# Side-chain replacements in a minibinder against a sunflower phytocyanin domain

The target was a phytocyanin domain (a cupredoxin) from *Helianthus annuus*.

Target sequence: MTSLKLNLVVVTTIVVAYLHFPTTMASNNWIVGGPRGWIVPPNPDYYESWKKGKEFFNSDEYWFVFKNRSHNVIDVNKEAFDACDPNKDTNATYITETRTRGVVFMTAGIKYLICSHHCSKGHKIMIDVKESKEEW

Starting binder sequence: MSLKELIKKFAKNEEQKEVAELVIEIAEEIEKAEKKGLIDEDDAEYLLEVLLGYSKAILQGNMSVEDAKEMMKDLIKEAVKEQKKKKKKKK

Computed backbone of the complex, before any changes:
Amino acid sequence: MTSLKLNLVVVTTIVVAYLHFPTTMASNNWIVGGPRGWIVPPNPDYYESWKKGKEFFNSDEYWFVFKNRSHNVIDVNKEAFDACDPNKDTNATYITETRTRGVVFMTAGIKYLICSHHCSKGHKIMIDVKESKEEW
Amino acid sequence: MSLKELIKKFAKNEEQKEVAELVIEIAEEIEKAEKKGLIDEDDAEYLLEVLLGYSKAILQGNMSVEDAKEMMKDLIKEAVKEQKKKKKKKK
Repeated sequence: MTSLKLNLVVVTTIVVAYLHFPTTMASNNWIVGGPRGWIVPPNPDYYESWKKGKEFFNSDEYWFVFKNRSHNVIDVNKEAFDACDPNKDTNATYITETRTRGVVFMTAGIKYLICSHHCSKGHKIMIDVKESKEEW
Repeated sequence: MSLKELIKKFAKNEEQKEVAELVIEIAEEIEKAEKKGLIDEDDAEYLLEVLLGYSKAILQGNMSVEDAKEMMKDLIKEAVKEQKKKKKKKK
């Protein structure tokens, strides 16, 4: 993949490519939680409602969007997810500490993602990520 | 022909035109903030990267133009605020 310095001209060109080449749209860009993003849920069904009717693949991008530095995203195992304690997973992956980023999962499977600061308030999501049908 | 007119020429429907307008408006805002020194080059590149991610999400029906615009403006504000805090700490 070519490293490209982003600016107004480059960004505009890439968007034109989105419009002309449908294959650039093959994988989804998911805004996790919808328009309000990655937040302490305002109600118990916030993340489940967002997932309803959607299929998630390991080729998709997952954007965890939050406005301030009080949140993070940690990929953990089920035990750590249920306990809201990333220390219960020796292989926990700290995806983002301070900024919104697109995430791609390398493998299919159930992904458990928490905000370590607010997990006990429901700031977590389980995503069943399916294997992409891409072949090489 | 302006860049705005060029990208609108390739847009085939109202949604694509709205995405084009969003991208140009927000990218210009980011570049202006960088030129004024309100955010640094790394922040500007990051915000443009997010803008690209949102534009794709909008075209896929995963985000509305209005929500993306509101969120991008909030992200720019937060980046500006964070830069001010860094400058105060380095005094």

All structures and binding effects described here were predicted by computation, not observed in experiments.

## 1. p.Gln16Ile

Gln16, in binder helix 2, rested against target Leu19. The predicted affinity conferred by isoleucine trailed that of the current lead, the starting design. The binder shifted, Ile16 met target Ala17 instead, and binder helix 1 lost contacts with target Leu8, Thr12 and Val16. A side chain branched near the backbone may have fitted poorly here.

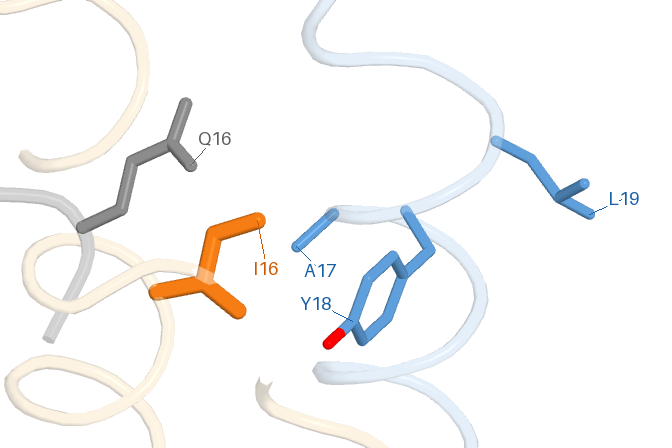
The p.Gln16Ile site with target Ala17, Tyr18 and Leu19, showing the old side chain in gray, the new one in orange and target residues in blue. In every panel, a dashed line is a polar contact in that particular model; a bond that most other predictions lack is treated as absent in the text.

## 2. p.Ala11Arg

Ala11, in a binder loop, only grazed target Leu19. In the models, the arginine variant seemed to bind about as strongly as the current lead, and it was not kept. Arg11 found no stable partner. Binder helix 1 lost some packing, perhaps offset by a new hydrogen bond from binder Gln16 to the backbone of target Leu19.

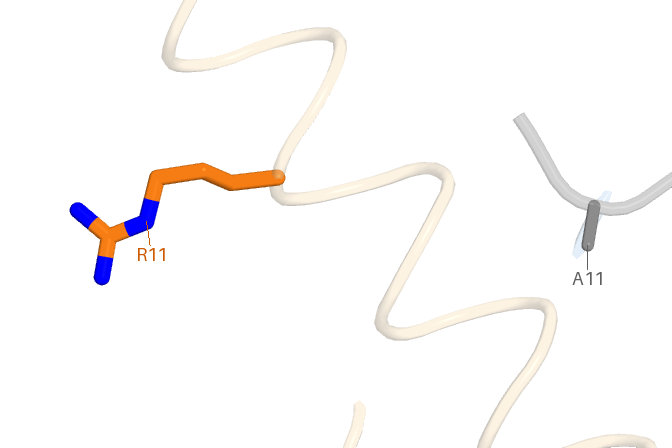
The p.Ala11Arg site, with the old binder overlaid on the new pose and no target residue near enough to draw.

## 3. p.Glu31Asp

Glu31, in binder helix 2, lay against target Leu8 and hydrogen-bonded to its backbone. With aspartate, predicted affinity was lower than for the current lead. Asp31 made no lasting target contact. It retained the charge but was one methylene shorter, which probably left the backbone out of reach.

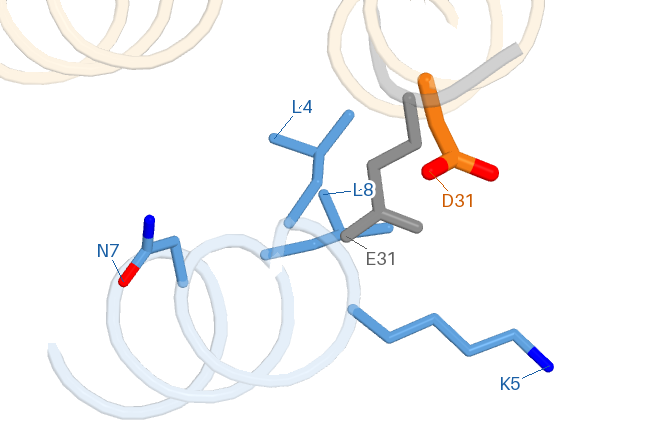
The p.Glu31Asp site with target Leu4, Lys5, Asn7 and Leu8.

## 4. p.Glu49Ile

Glu49, in binder helix 3, formed a salt bridge with target Arg101. The modelled affinity conferred by isoleucine fell short of the current lead's. Ile49 merely brushed target Trp63, and binder Glu31 and Glu41 lost their contacts with target Leu8 and Lys5, respectively. The replacement apparently gave up a charge pair for little nonpolar contact.

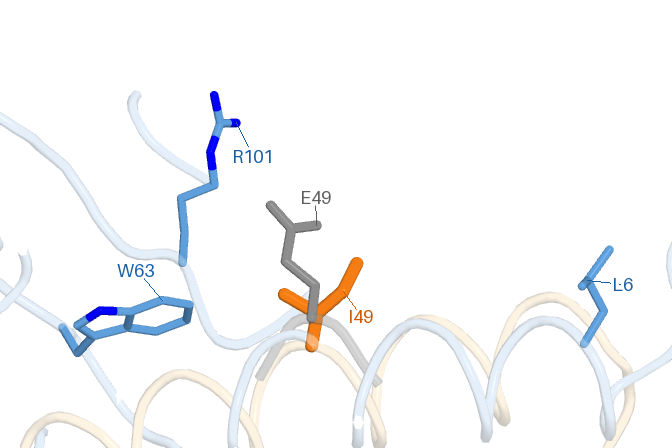
The p.Glu49Ile site with target Leu6, Trp63 and Arg101.

## 5. p.Leu48Met

Leu48, in binder helix 3, packed against target Leu6, Asn7 and Val11. The methionine variant appeared, by prediction, to bind more strongly than the current lead and took its place. Met48 touched the same residues, so the contacts did not explain the gain. Its flexible, unbranched chain may have followed this surface more closely.

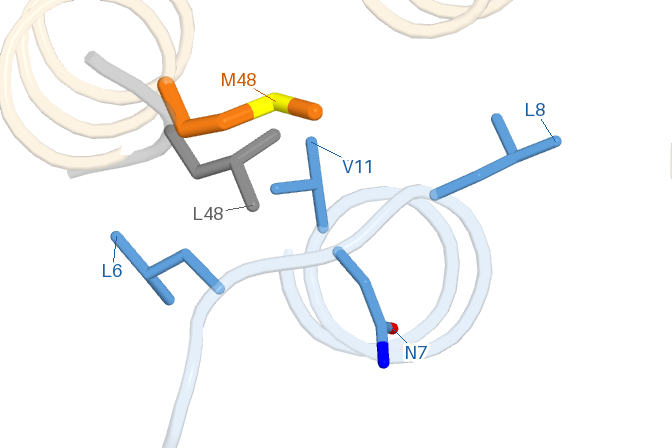
The p.Leu48Met site with target Leu6, Asn7, Leu8 and Val11.

## 6. p.Asp74Glu

Asp74, in binder helix 4, lay against target Lys67 and formed a salt bridge with it. Computed affinity with glutamate was similar to that of the current lead, which was retained. Glu74 still touched the lysine but lost the bridge, suggesting that this ion pair contributed little.

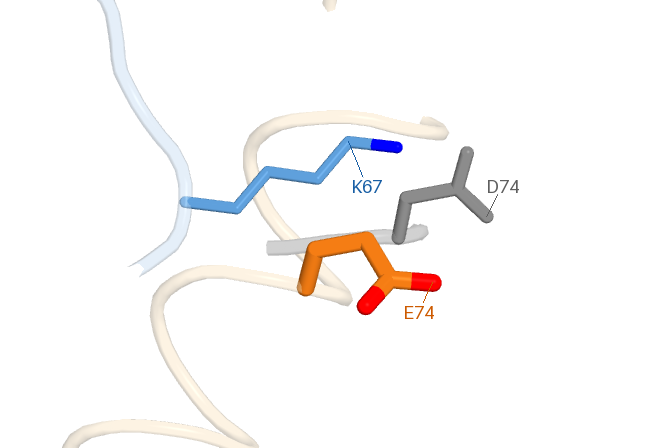
The p.Asp74Glu site with target Lys67.

## 7. p.Ala27Pro

Ala27, in binder helix 2, touched target Leu8. The predicted affinity conferred by proline lay far below that of the current lead. Pro27 had no persistent target contact, and binder Glu28 and Glu31 also lost interactions with Leu8. Proline lacks the amide hydrogen needed for helical hydrogen bonding, so it probably distorted this stretch.

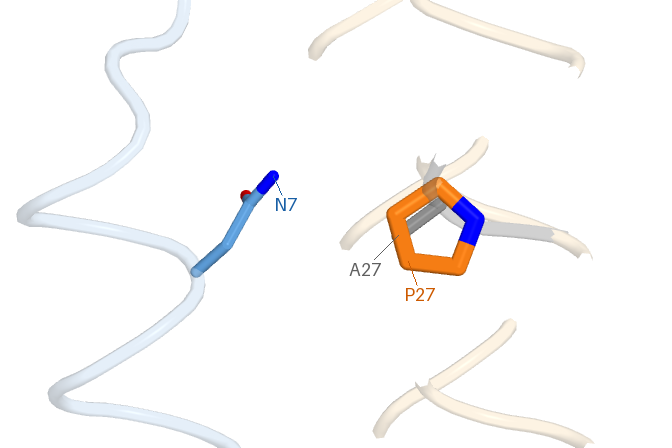
The p.Ala27Pro site with target Asn7, the old binder overlaid on the new pose.

## 8. p.Gly53Gln

Gly53, in binder helix 3, hydrogen-bonded through its backbone to target Asn29. The models suggested that the glutamine variant bound less strongly than the current lead. Gln53 formed hydrogen bonds with target Asn29 and Trp63, but neighboring binder residues Glu49, Lys56 and Ala57 lost contacts. The added side chain probably hindered the close approach that glycine allowed.

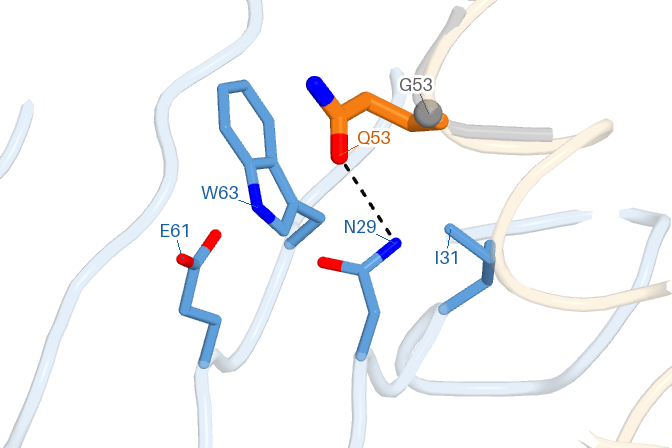
The p.Gly53Gln site with target Asn29, Ile31, Glu61 and Trp63.

## 9. p.Tyr54Arg

Tyr54, in binder helix 3, covered target Ile31 and Val65. For the arginine variant, computed affinity was lower than for the current lead. Arg54 hydrogen-bonded to target Asn29 but abandoned both nonpolar residues. A charged group was evidently a poor substitute for an aromatic ring on this hydrophobic patch.

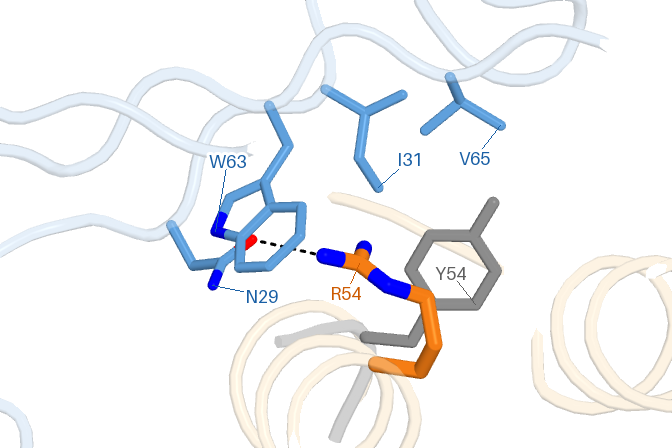
The p.Tyr54Arg site with target Asn29, Ile31, Trp63 and Val65.

## 10. p.Lys56Gln

Lys56, in binder helix 3, ran along target Tyr18, Met25 and Asn29 and hydrogen-bonded to Ser27 and the Thr24 backbone. The expected affinity conferred by glutamine trailed that of the current lead. Gln56 bonded to target Tyr18 and Asn29 but no longer reached Thr24, Met25 or Ser27. Lysine's long chain and terminal amine probably suited this carbonyl-lined site better.

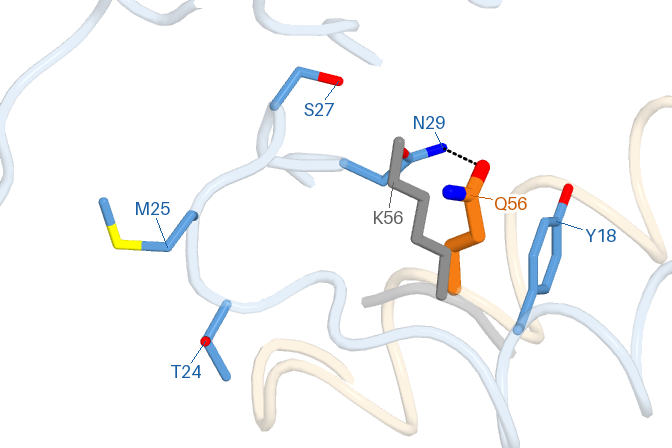
The p.Lys56Gln site with target Tyr18, Thr24, Met25, Ser27 and Asn29.

## 11. p.Tyr46Leu

In the current lead, Tyr46 of binder helix 3 leaned on target Arg99. The leucine variant seemed to bind more strongly in the models and became the current lead, carrying Met48 with it. Leu46 touched target Thr100, while binder Glu49 gained contact with target Trp63 and binder Tyr54 with target Pro35. Although other contacts were lost, the smaller side chain may have let the helix settle more favorably.

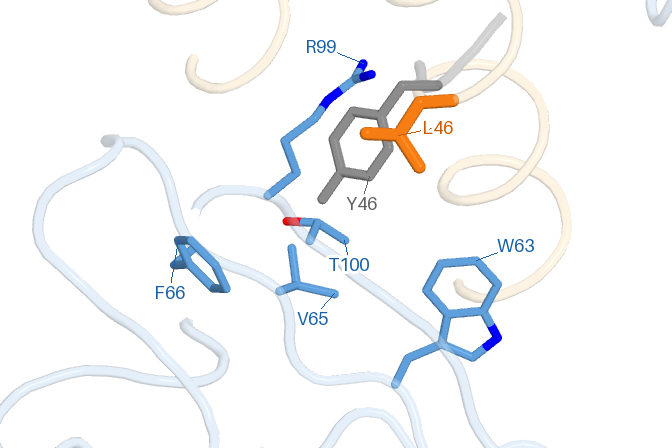
The p.Tyr46Leu site with target Trp63, Val65, Phe66, Arg99 and Thr100.

## 12. p.Gln16Glu

Binder Gln16 still rested against target Leu19. With glutamate, predicted affinity was similar to that of the current lead, which stayed in place. Glu16 preserved the Leu19 contact. Unlike isoleucine, glutamate has nearly the shape of glutamine, so shape appeared to matter more than charge here.

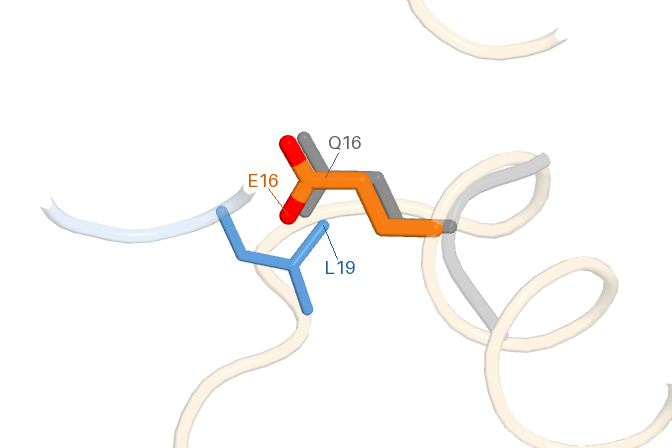
The p.Gln16Glu site with target Leu19.

## 13. p.Gln60Leu

Gln60, in binder helix 3, touched target Met25 and Asn28 and hydrogen-bonded to the backbone of Ser27 and Asn29. The computed affinity conferred by leucine was much weaker than the current lead's. Leu60 kept the packing but could not form the hydrogen bonds. The large penalty probably came from leaving those backbone groups unpaired beside a nonpolar side chain.

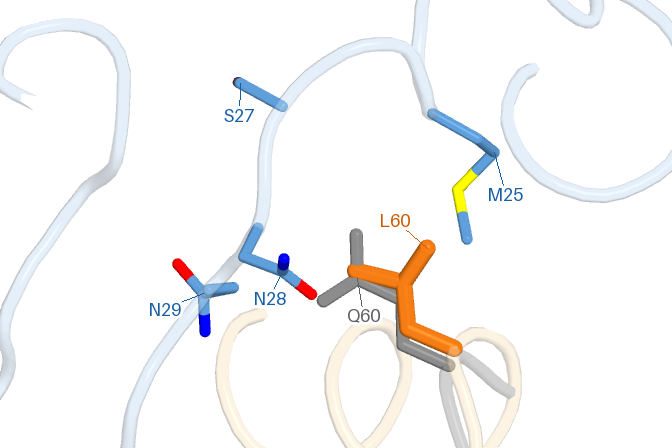
The p.Gln60Leu site with target Met25, Ser27, Asn28 and Asn29.

## 14. p.Phe10Tyr

Phe10, in binder helix 1, lay against target Val16 and His20. The tyrosine variant looked, by prediction, to bind about as strongly as the current lead and was not adopted. Tyr10 kept both partners. The ring presumably did the work, as the added hydroxyl formed no bond with the target.

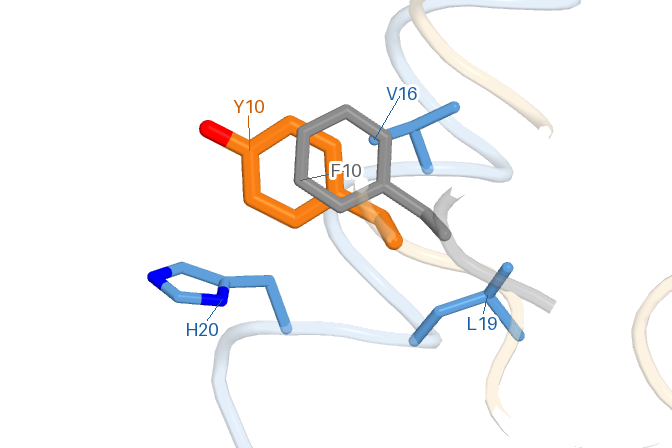
The p.Phe10Tyr site with target Val16, Leu19 and His20.

## 15. p.Ala11Glu

Binder Ala11 sat in its loop at the edge of the interface, just reaching target Leu19. Modelled affinity with glutamate was lower than for the current lead. Glu11 had no stable target partner, and binder Ile7 lost its hold on target Thr12, Val15 and Val16. The effect may have been indirect, but arginine had also disturbed helix 1 without a penalty, so the contacts left the difference unexplained.

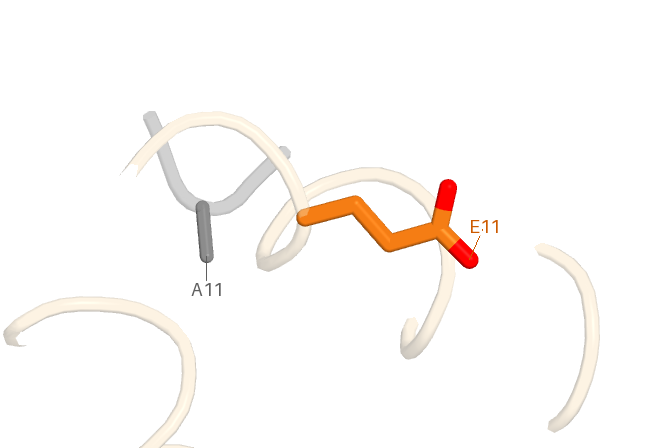
The p.Ala11Glu site, with the old binder overlaid on the new pose and no target residue within drawing range.

## 16. p.Leu52Met

Leu52, in binder helix 3, nestled among target Leu6, Val11 and Ile14. The predicted affinity conferred by methionine trailed that of the current lead by a wide margin. Met52 retained these partners, while binder Leu3 and Ile7 lost some of theirs. The contacts hardly accounted for so large a drop. This site may have needed leucine's branched shape, although the same replacement had helped one turn away.

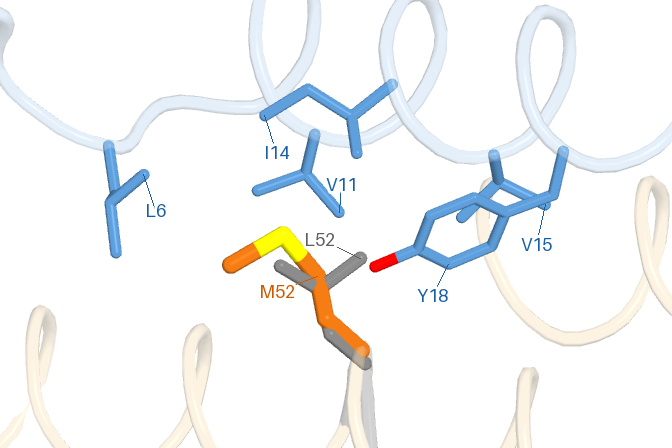
The p.Leu52Met site with target Leu6, Val11, Ile14, Val15 and Tyr18.

## 17. p.Glu78Asp

Glu78, in binder helix 4, touched target Lys67. The models indicated that the aspartate variant bound more strongly than the current lead, which it replaced. Asp78 kept the lysine contact and added a hydrogen bond to the backbone of target Asn68. The shorter chain probably positioned its carboxylate better for that bond.

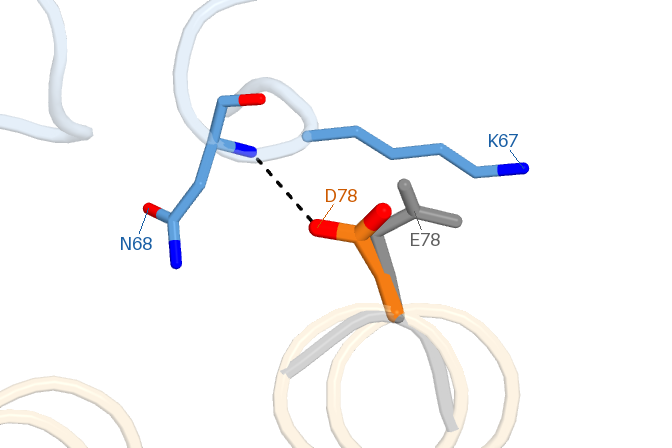
The p.Glu78Asp site with target Lys67 and Asn68.

## 18. p.Glu45Asn

Glu45, in binder helix 3, lay against target Leu6 and hydrogen-bonded to its backbone. Predicted affinity with asparagine was similar to that of the current lead, so glutamate remained. Asn45 preserved both interactions and also bonded to the backbone of target Leu4. A neutral polar group apparently served as well as a charge.

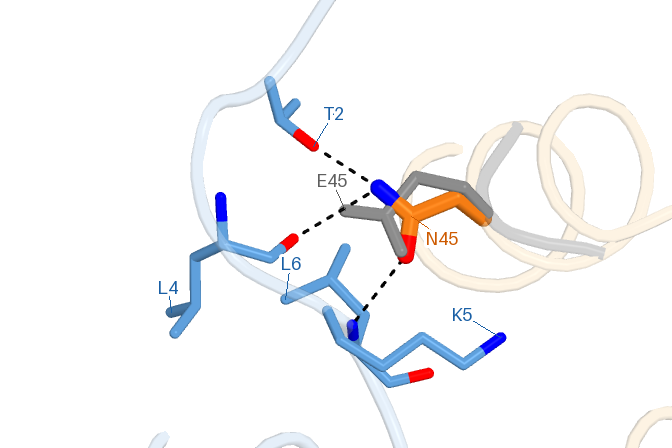
The p.Glu45Asn site with target Thr2, Leu4, Lys5 and Leu6.

## The final design

The best design was variant 17, which combined p.Tyr46Leu, p.Leu48Met and p.Glu78Asp. It was predicted to bind far more strongly than the starting design, and its interface was modelled with confidence.

Final binder sequence: MSLKELIKKFAKNEEQKEVAELVIEIAEEIEKAEKKGLIDEDDAELLMEVLLGYSKAILQGNMSVEDAKEMMKDLIKDAVKEQKKKKKKKK

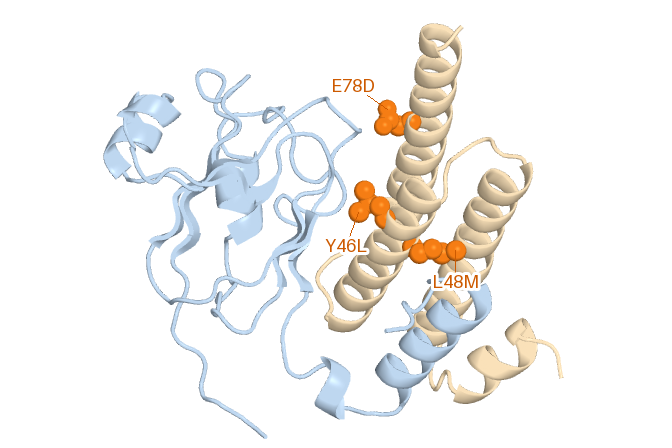
The whole final complex, with the target in pale blue, the binder in pale orange and the side chains that differ from the start as orange spheres.

## What the predictions favored

Binder helix 3 carried much of the interface. Against the target's nonpolar Leu6, Val11 and Ile14, the predictions favored methionine at binder position 48 but leucine at 52. They preferred aromatic Tyr54 over target Ile31 and Val65, leucine to tyrosine at 46, and glycine at 53. Binder helices 1 and 2 covered the target helix from Leu8 to Leu19, with either phenylalanine or tyrosine acceptable at binder position 10.

The target's exposed backbone called for polar side chains of the appropriate length. Binder Lys56 and Gln60 served the target segment from Thr24 to Asn29, the longer Glu31 reached target Leu8, and the shorter Asp78 suited target Asn68. Glutamate was also preferred to isoleucine at binder position 49, while positions 16, 45 and 74 tolerated similar polar residues.

The predictions argued most strongly against proline at binder position 27, methionine at 52 and the loss of hydrogen bonding at 60. They also disfavored isoleucine at 16, glutamate at 11, added bulk at 53 and a positive charge in place of the ring at 54.